# Side-chain choices in a minibinder for a Panacea domain protein

The target is a bacterial antitoxin SocA-like Panacea domain-containing protein.

Target sequence: MNELSNIVAYLCHTYPHKHELSKARLTKLVYLADWYSALVDDQQITDIRWHFNHYGPYVDDVTTSISGNPDFAILNEQTMYGSTKYLIKYVGNLNINVLSERTRQILDAVINNTKQLYFNDFIDYVYSTYPVESKERYSDFDLVTLAREYKHNQPQSQ

Starting binder sequence: GVQEKLEGLFKKWPMGWIFYLVAYALIKDENKKAQFIKELAELIDKGASWKEFIEYFEKVLKQ

Predicted starting complex, target first:
């Protein structure tokens, strides 16, 4: 299993719009990576047990993985609406060899598909994924099982 | 064009859009991307079933 903090470091280093890397955005990028991997490889790249709330994928695993790690800084910023936004920065030296090439391919695909999406479009993209649309909002989602369902089920008629 | 074919296909199969986006993003080689688009258009033109598209996407994703 890839160490989650290494995945977070890769995202923080490689994502081009670093000022958009809130805790919330990073968590959703990791969710997308696990969903992509479930579709492609029938397994997640992390051990996260994904849980969804009213606001989509919601887990503390990403912030927990970097807690106390001096290679990460967490910055508090106020939004223009008065709420607090937590940005995560990576300040270490990225060693890509701690991630498999396949994991890096998955992460690159997530970055490439999301880097042009402004805040609302990014949220809409996450909400359009099958696990969020199929929603048992009060239960854990097994992404691997859901990926198999998605591939096996016939599309709905109009 | 190919874009119009994809739009027509994904009106019929809205959840197929995610497979297209994942497969497209995972292919880094521009020649392989072009081949992927061409093969996908051919599948659409011959009226491939959902099962045939999934089998094709799985082949592409596992190479």
């Amino acid at each position: 299993m890839n160490e989650l903090s290494n995945i977070v470091a890769y995202l923080c280093h490689t994502y081009p719009h670093k000022h958009e890397l809130s805790k919330a955005r990073l968590t959703k990028l990791v969710y997308l990576a696990d969903w992509y991997s479930a579709l492609v490889d029938d397994q997640q790249i992390t051990d996260i047990r994904w849980h969804f709330n009213h606001y989509g994928p919601y887990v503390d695993d990403v912030t927990t993985s970097i807690s106390g790690n001096p290679d990460f800084a967490i910055l508090n910023e106020q939004t223009m609406y008065g709420s607090t936004k937590y940005l995560i920065k990576y300040v270490g030296n990225l060693n890509i060899n701690v991630l498999s090439e396949r994991t890096r391919q998955i992460l690159d695909a997530v970055i490439n598909n999301t880097k042009q999406l402004y805040f609302n479009d990014f949220i809409d993209y996450v909400y359009s994924t099958y696990p969020v649309e199929s929603k048992e909002r009060y239960s854990d989602f097994d992404l691997v099982t859901l990926a198999r369902e998605y591939k096996h089920n016939q599309p709905q008629s109009q | 064009g190919v874009q119009e074919k994809l739009e027509g296909l994904f009106k019929k199969w809205p959840m197929g859009w995610i497979f297209y986006l994942v497969a497209y993003a995972l292919i880094k080689d521009e020649n392989k991307k072009a081949q992927f688009i061409k093969e996908l258009a051919e599948l659409i033109d011959k009226g491939a079933s959902w099962k045939e598209f999934i089998e094709y996407f799985e082949k592409v994703l596992k190479q």

All structures and binding effects described here are computed predictions, not measurements.

## Helices 2 and 4 of the binder

Problem: Each mutant is made from the parent, the best design so far, and compared with it. Explain briefly how the binder substitution I54->Y changes binding.

Solution: It is predicted to erode binding. In helix 4, I54 rests against target K151, whereas the tyrosine mutant has no reliable placement on the target. A broad aromatic ring may fit this spot less well than an aliphatic side chain.

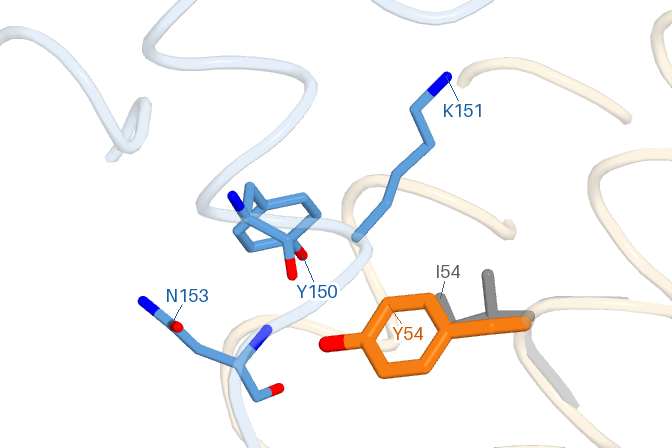
I54->Y is overlaid on the parent's pose, with the old side chain gray, the new one orange, and target Y150, K151 and N153 blue. Only one of the repeated predictions is pictured each time, with dashes for its possible hydrogen bonds; the description keeps to bonds found in a majority of the models.

Problem: True or false: with K62->Y, the binder no longer binds as well as the parent.

Solution: True, it is predicted to bind less well. K62 in helix 4 has no persistent partner on the target, yet with tyrosine there the binding mode becomes uncertain. The contacts do not explain the loss.

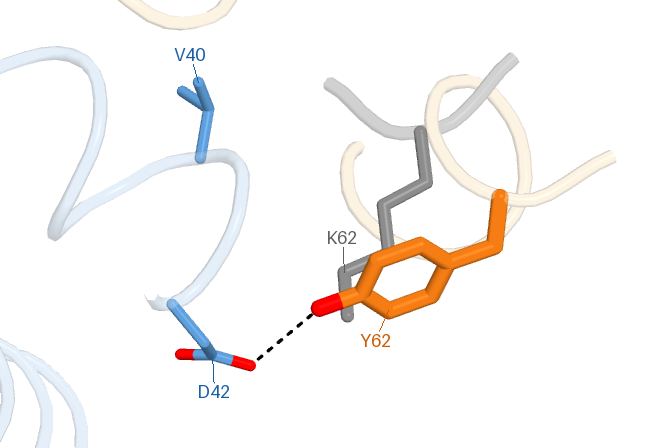
K62->Y is shown with target V40 and D42.

Problem: Does M15->P weaken the interaction with the target?

Solution: No, the modelled interaction is essentially unaffected, and the parent stays. M15 in helix 2 touches target Y130 and Y150 and makes a backbone hydrogen bond to Y150. Proline gives up Y130 but preserves the interactions with Y150, while binder I18 picks up target Y125, which may compensate.

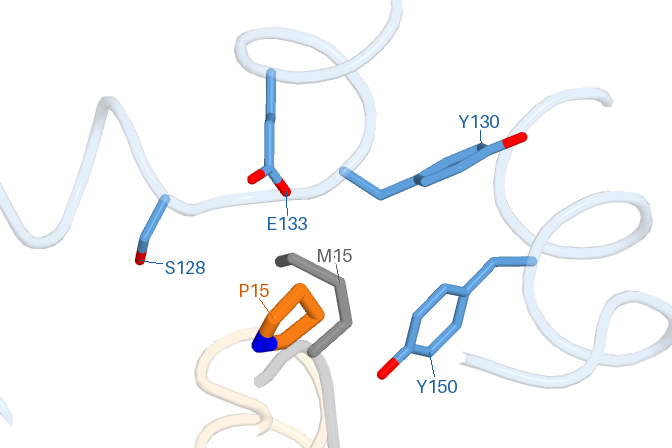
M15->P is shown in the mutant's pose with target Y130 and Y150.

Problem: Tell me whether L26->Y leaves binding better or worse than in the parent.

Solution: Worse, by prediction. L26 in helix 2 lies against target Q105, and the mutant finds no convincing bound arrangement. The bulkier ring may crowd the target helix opposite.

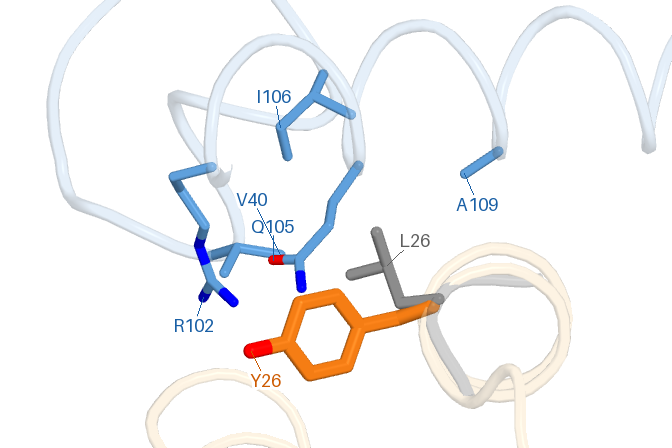
L26->Y is overlaid on the parent's pose with target R102, Q105 and I106.

Problem: Rate I18->V as positive, negative or null for affinity.

Solution: Strongly positive in the prediction, so this mutant becomes the parent. I18 in helix 2 contacts target L39, while valine meets target Y36 as the binder shifts. Binder W13 gains a hydrogen bond to target Y150, and binder M15 and L21 settle against target L39 and A109, respectively. Trimming one carbon plausibly lets the whole helix seat better.

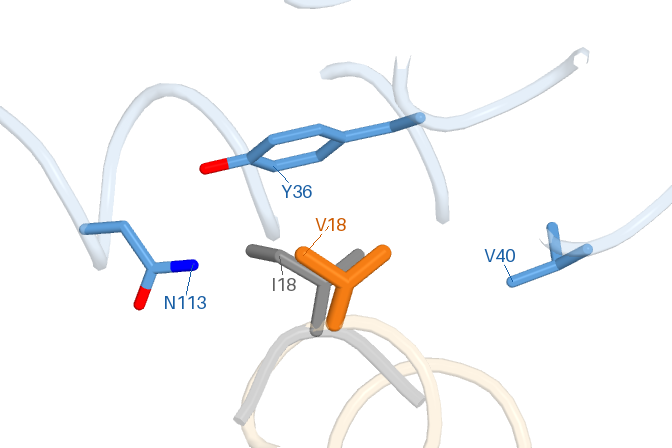
I18->V is shown in the mutant's pose with target Y36, V40 and N113.

Problem: Explain how L21->M changes binding.

Solution: It erodes predicted binding. Methionine at this helix 2 position keeps leucine's contact with target A109 and reaches target N112, while binder W17 gains a hydrogen bond to target N113. These additions leave the decline unexplained.

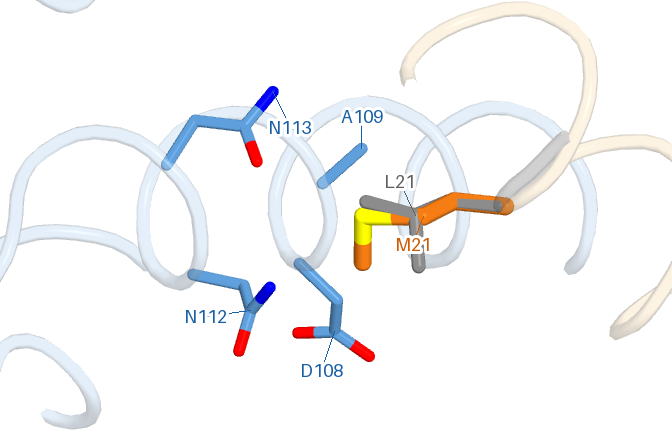
L21->M is shown with target A109, N112 and N113.

Problem: True or false: with E58->L, the binder no longer holds the target as well as the parent does.

Solution: True, it is expected to bind far less well. E58 in helix 4 forms a salt bridge with target K151. Leucine has no charge to offer, and the mutant cannot be placed with confidence, which suggests that the charge pair helps anchor this helix.

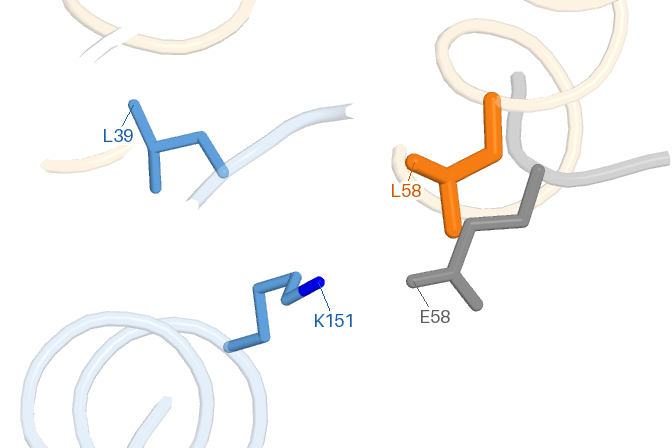
E58->L is shown with target L39 and K151.

Problem: Does V18->M weaken the interaction between binder and target?

Solution: Yes, the computed interaction is far weaker. Valine sits against target Y36, but methionine goes to target Y125 and T129, and the binder moves. New backbone hydrogen bonds form, yet binder W13 loses its bond to target Y150, and binder M15 and F19 leave target L39 and V40, respectively. The longer side chain probably disturbs the seating of helix 2.

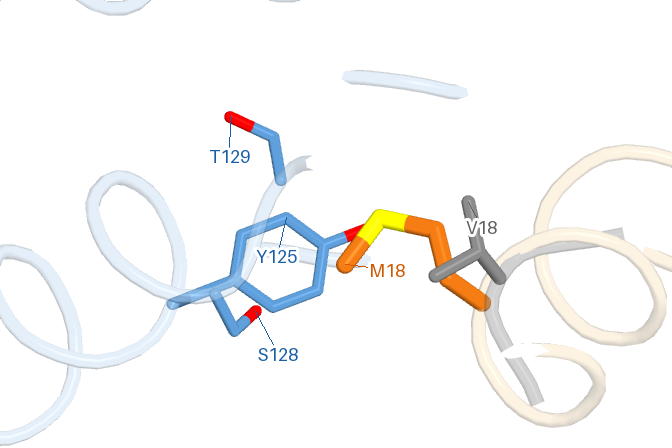
V18->M is shown in the mutant's pose with target Y125, S128 and T129.

Problem: Tell me whether the W50->E mutant binds better or worse than the parent.

Solution: Far worse, according to the prediction. W50 in helix 4 spreads across target Y150, N153, Q154 and P155 and hydrogen-bonds to the target backbone at K151 and N153. With glutamate, no dependable complex emerges. A short, negatively charged side chain seems unable to replace that coverage.

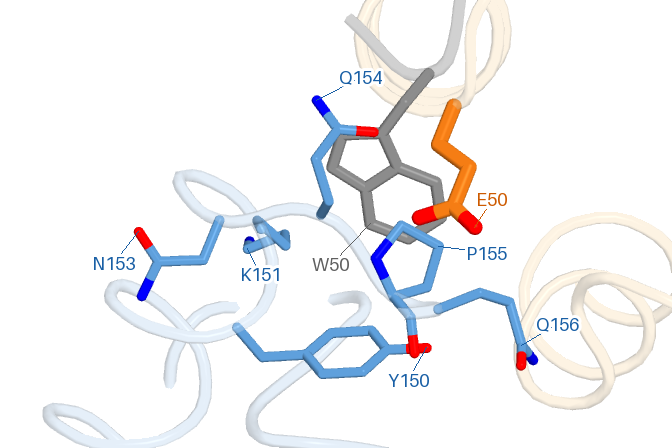
W50->E is overlaid on the parent's pose with target Y150, K151, N153, Q154 and P155.

Problem: Rate L61->W as positive, negative or null for affinity.

Solution: Negative, as modelled. L61 in helix 4 leans on target V40. Tryptophan also reaches target L39 and K151 and adds a backbone hydrogen bond to target R102, but the binder is displaced. Binder W13 loses its bond to target Y150, and binder M15 and V18 part from target L39 and Y36. The large ring appears to gain local contacts at the expense of the fit around helix 2.

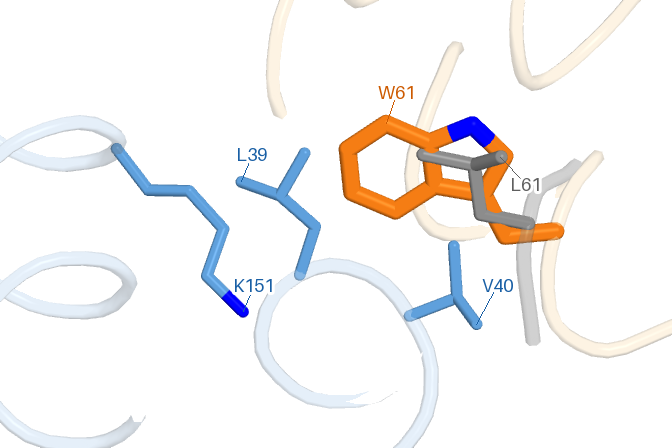
L61->W is shown in the mutant's pose with target L39, V40 and K151.

## The edges near target Q105 and Q154

Problem: Explain briefly how L26->S changes binding to the target.

Solution: It greatly boosts predicted binding, and the mutant becomes the parent. In the current arrangement L26 only grazes target R102 and Q105, as does serine. The changes lie elsewhere: binder S49 hydrogen-bonds to the backbone of target Q156 and touches S157, and binder I54 meets target Q154. Binder M15 and W50 let go of target L39 and Y150, respectively. A small polar residue may suit this edge better than a poorly buried leucine, though the local contacts do not explain so large a gain.

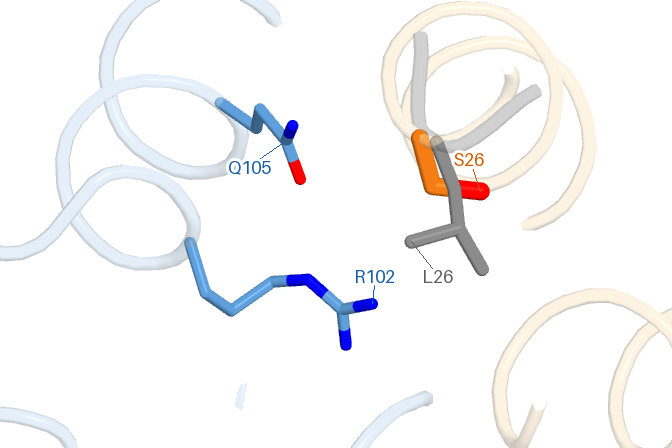
L26->S is shown with target R102 and Q105.

Problem: True or false: with W50->R, the binder no longer binds as well as the parent.

Solution: False; it is predicted to bind better, and the substitution is carried forward. Arginine retains tryptophan's packing against target Q154 and P155 and adds a hydrogen bond to Q154. Binder M15 regains target L39 and binder K51 meets target H152, although binder S49 loses its bond to target Q156. Arginine's long stem and hydrogen-donating tip may suit this target loop in a way that glutamate cannot.

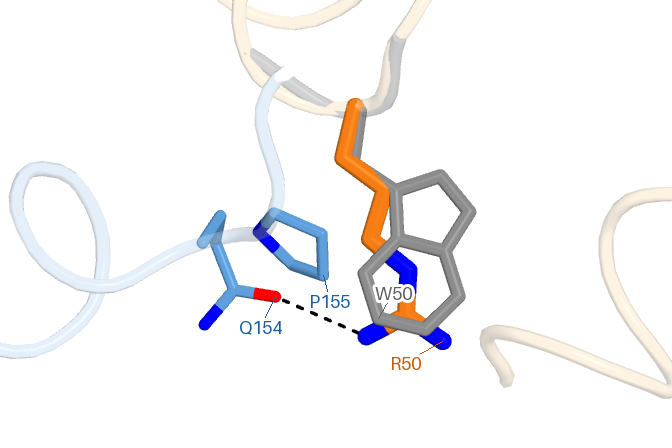
W50->R is shown with target Q154 and P155.

## The patch around target Y36, L39 and V40

Problem: Does F19->Y weaken the interaction with the target?

Solution: No, the predicted interaction is about the same, and F19 stays. Both rings at this helix 2 position cover target L39 and V40, though tyrosine drops the contact with target K151. The shared hydrophobic packing is probably what matters more.

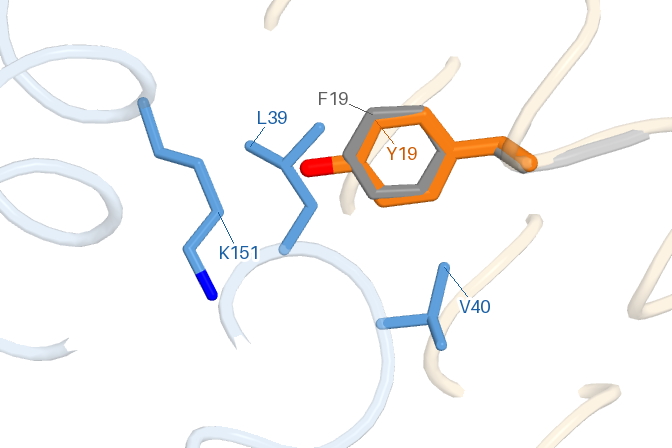
F19->Y is shown with target L39, V40 and K151.

Problem: Tell me whether V18->I leaves binding better or worse than in the parent.

Solution: Worse, as computed. Isoleucine keeps valine's contact with target Y36 and adds L39, while binder M15 moves from target L39 to W35. Hydrogen bonds gained by binder S49 and L61 apparently do not compensate. Valine is thus preferred to isoleucine in two backgrounds, perhaps because it leaves room for M15.

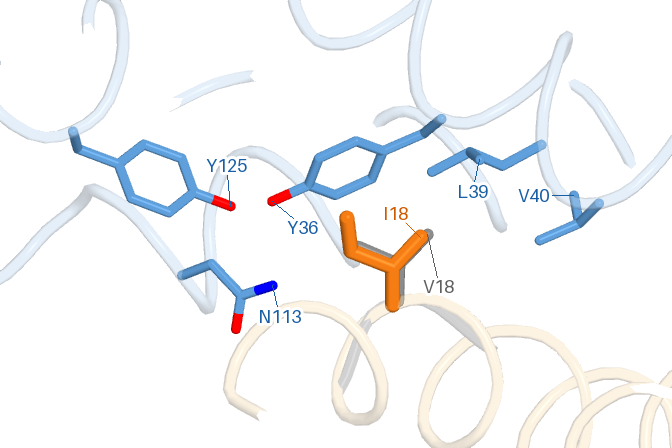
V18->I is shown with target Y36, L39 and V40.

Problem: Rate L61->Y as positive, negative or null for affinity.

Solution: Null is the prediction, so L61 remains. Tyrosine keeps the contact with target V40 and adds packing and a backbone hydrogen bond with target R102, while binder K62 forms a salt bridge with target D42. However, binder F19, V22 and I54 lose target V40, I106 and Q154, respectively. Gains and losses seem to cancel.

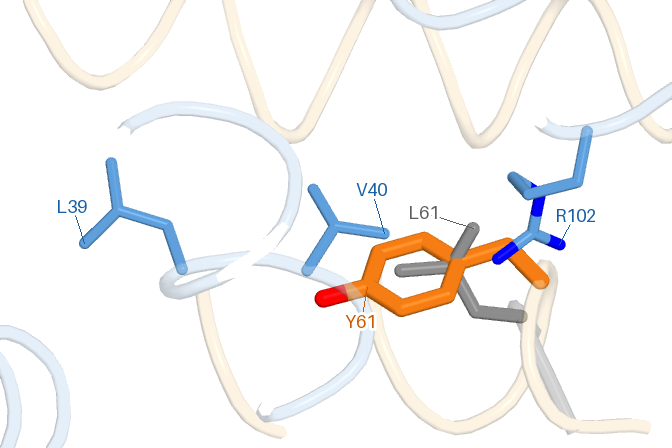
L61->Y is shown with target L39, V40 and R102.

## The target's tail and its helix at R102

Problem: Explain how S49->D changes binding.

Solution: It leaves predicted binding about as it is, and the parent is retained. S49, in a binder loop, touches target Q156 and S157, whereas aspartate makes no lasting contact. Binder P14 and M15 engage target Q158, and binder R50 trades its hydrogen bond to target Q154 for one to the backbone of P155. The target's tail may accept several comparable arrangements.

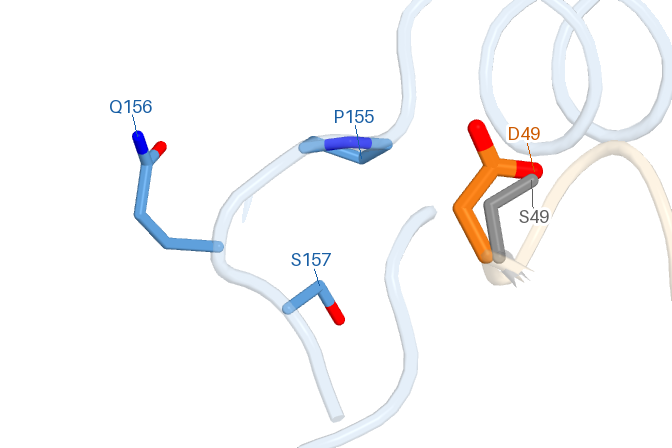
S49->D is shown with target P155, Q156 and S157.

Problem: True or false: the V22->Q mutant no longer binds as well as the parent.

Solution: True, its predicted binding is far weaker. V22 in helix 2 nestles against target R102 and I106, while glutamine finds no stable partner. Binder L21 and L61 also lose target N112 and V40, respectively. A longer, polar side chain probably matches this partly hydrophobic site poorly.

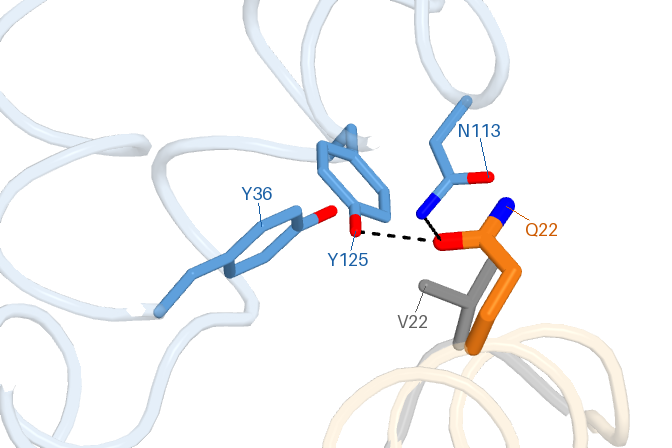
V22->Q is shown in the mutant's pose with target Y36, N113 and Y125.

Problem: Does V22->N weaken the interaction between binder and target?

Solution: Yes, it sharply weakens the modelled interaction. Asparagine replaces valine's packing against target R102 and I106 with a contact to V40 and a hydrogen bond to R102. Binder L21 loses target N112, and binder A25 loses its hold on target Q105. Since both amides fare badly, polarity is a likelier cause than length alone.

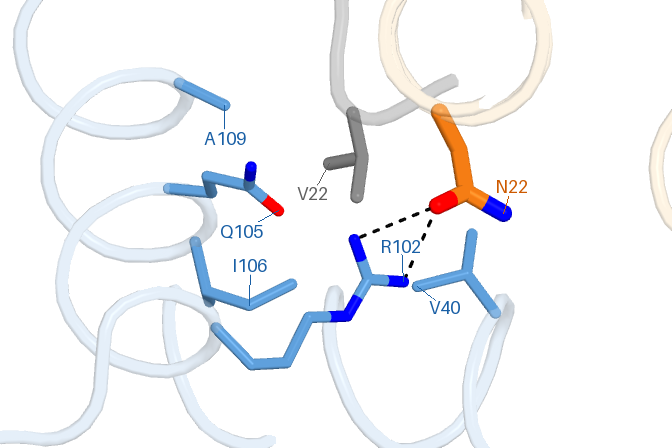
V22->N is shown with target V40, R102, Q105 and I106.

Problem: Tell me whether I54->L leaves binding better or worse than in the parent.

Solution: Neither; predicted binding looks about equal, and I54 stays. Both side chains lie against target K151 and Q154. Binder W17 and S49 gain hydrogen bonds, while binder M15 loses target L39. This helix 4 position appears to tolerate different branching when size and aliphatic character are preserved.

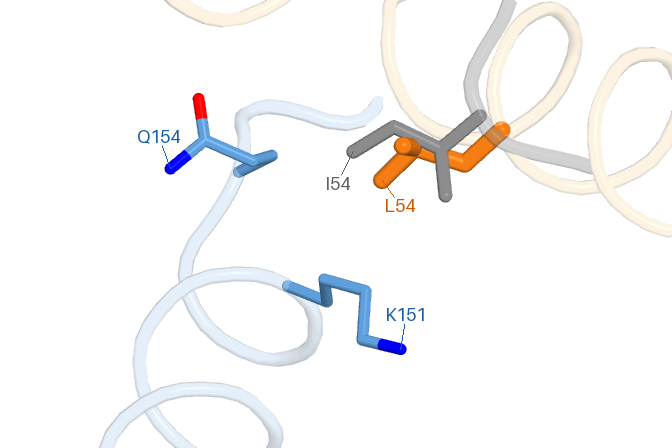
I54->L is shown with target K151 and Q154.

## The whole interface

The best design of the series carries I18->V, L26->S and W50->R. It is predicted to bind far better than the starting design, and its interface is modelled with confidence.

Final binder sequence: GVQEKLEGLFKKWPMGWVFYLVAYASIKDENKKAQFIKELAELIDKGASRKEFIEYFEKVLKQ

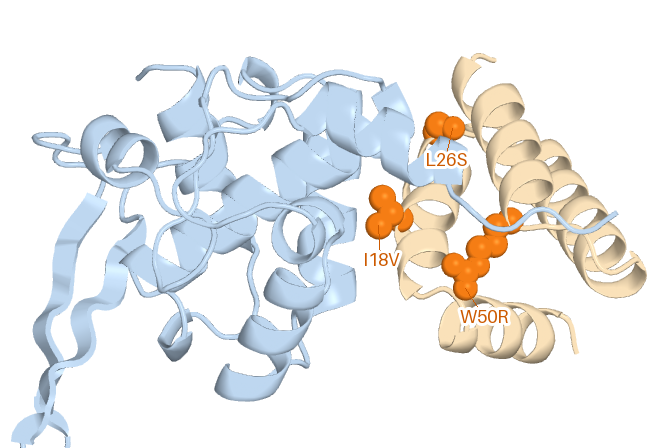
The final complex is shown with the target pale blue, the binder pale orange and the side chains that differ from the start as orange spheres.

Along binder helix 2, the predictions favor closely fitted nonpolar side chains. Valine is preferred at position 18, against target Y36, and at 22, against target R102 and I106. Either phenylalanine or tyrosine at 19 covers target L39 and V40, and leucine at 21 suits target A109 and N112. At the edge, position 26 does best with a small, polar serine.

Along binder helix 4, they favor glutamate at 58 to pair with target K151, isoleucine or leucine beside it at 54, and arginine at 50 to lie along target Q154 and P155. Leucine or tyrosine serves at 61, against target V40. Elsewhere in the binder, proline at 15 and aspartate at 49 are tolerated without benefit.

The predictions disfavor larger side chains at binder position 18, methionine at 21, polar amides at 22, glutamate at 50 and trading away the charge at 58. They also disfavor tyrosine at 26, 54 or 62 and tryptophan at 61. Extra contacts at the substituted position are a poor guide to predicted binding here, and what seems to count is whether a side chain lets the rest of the interface sit well.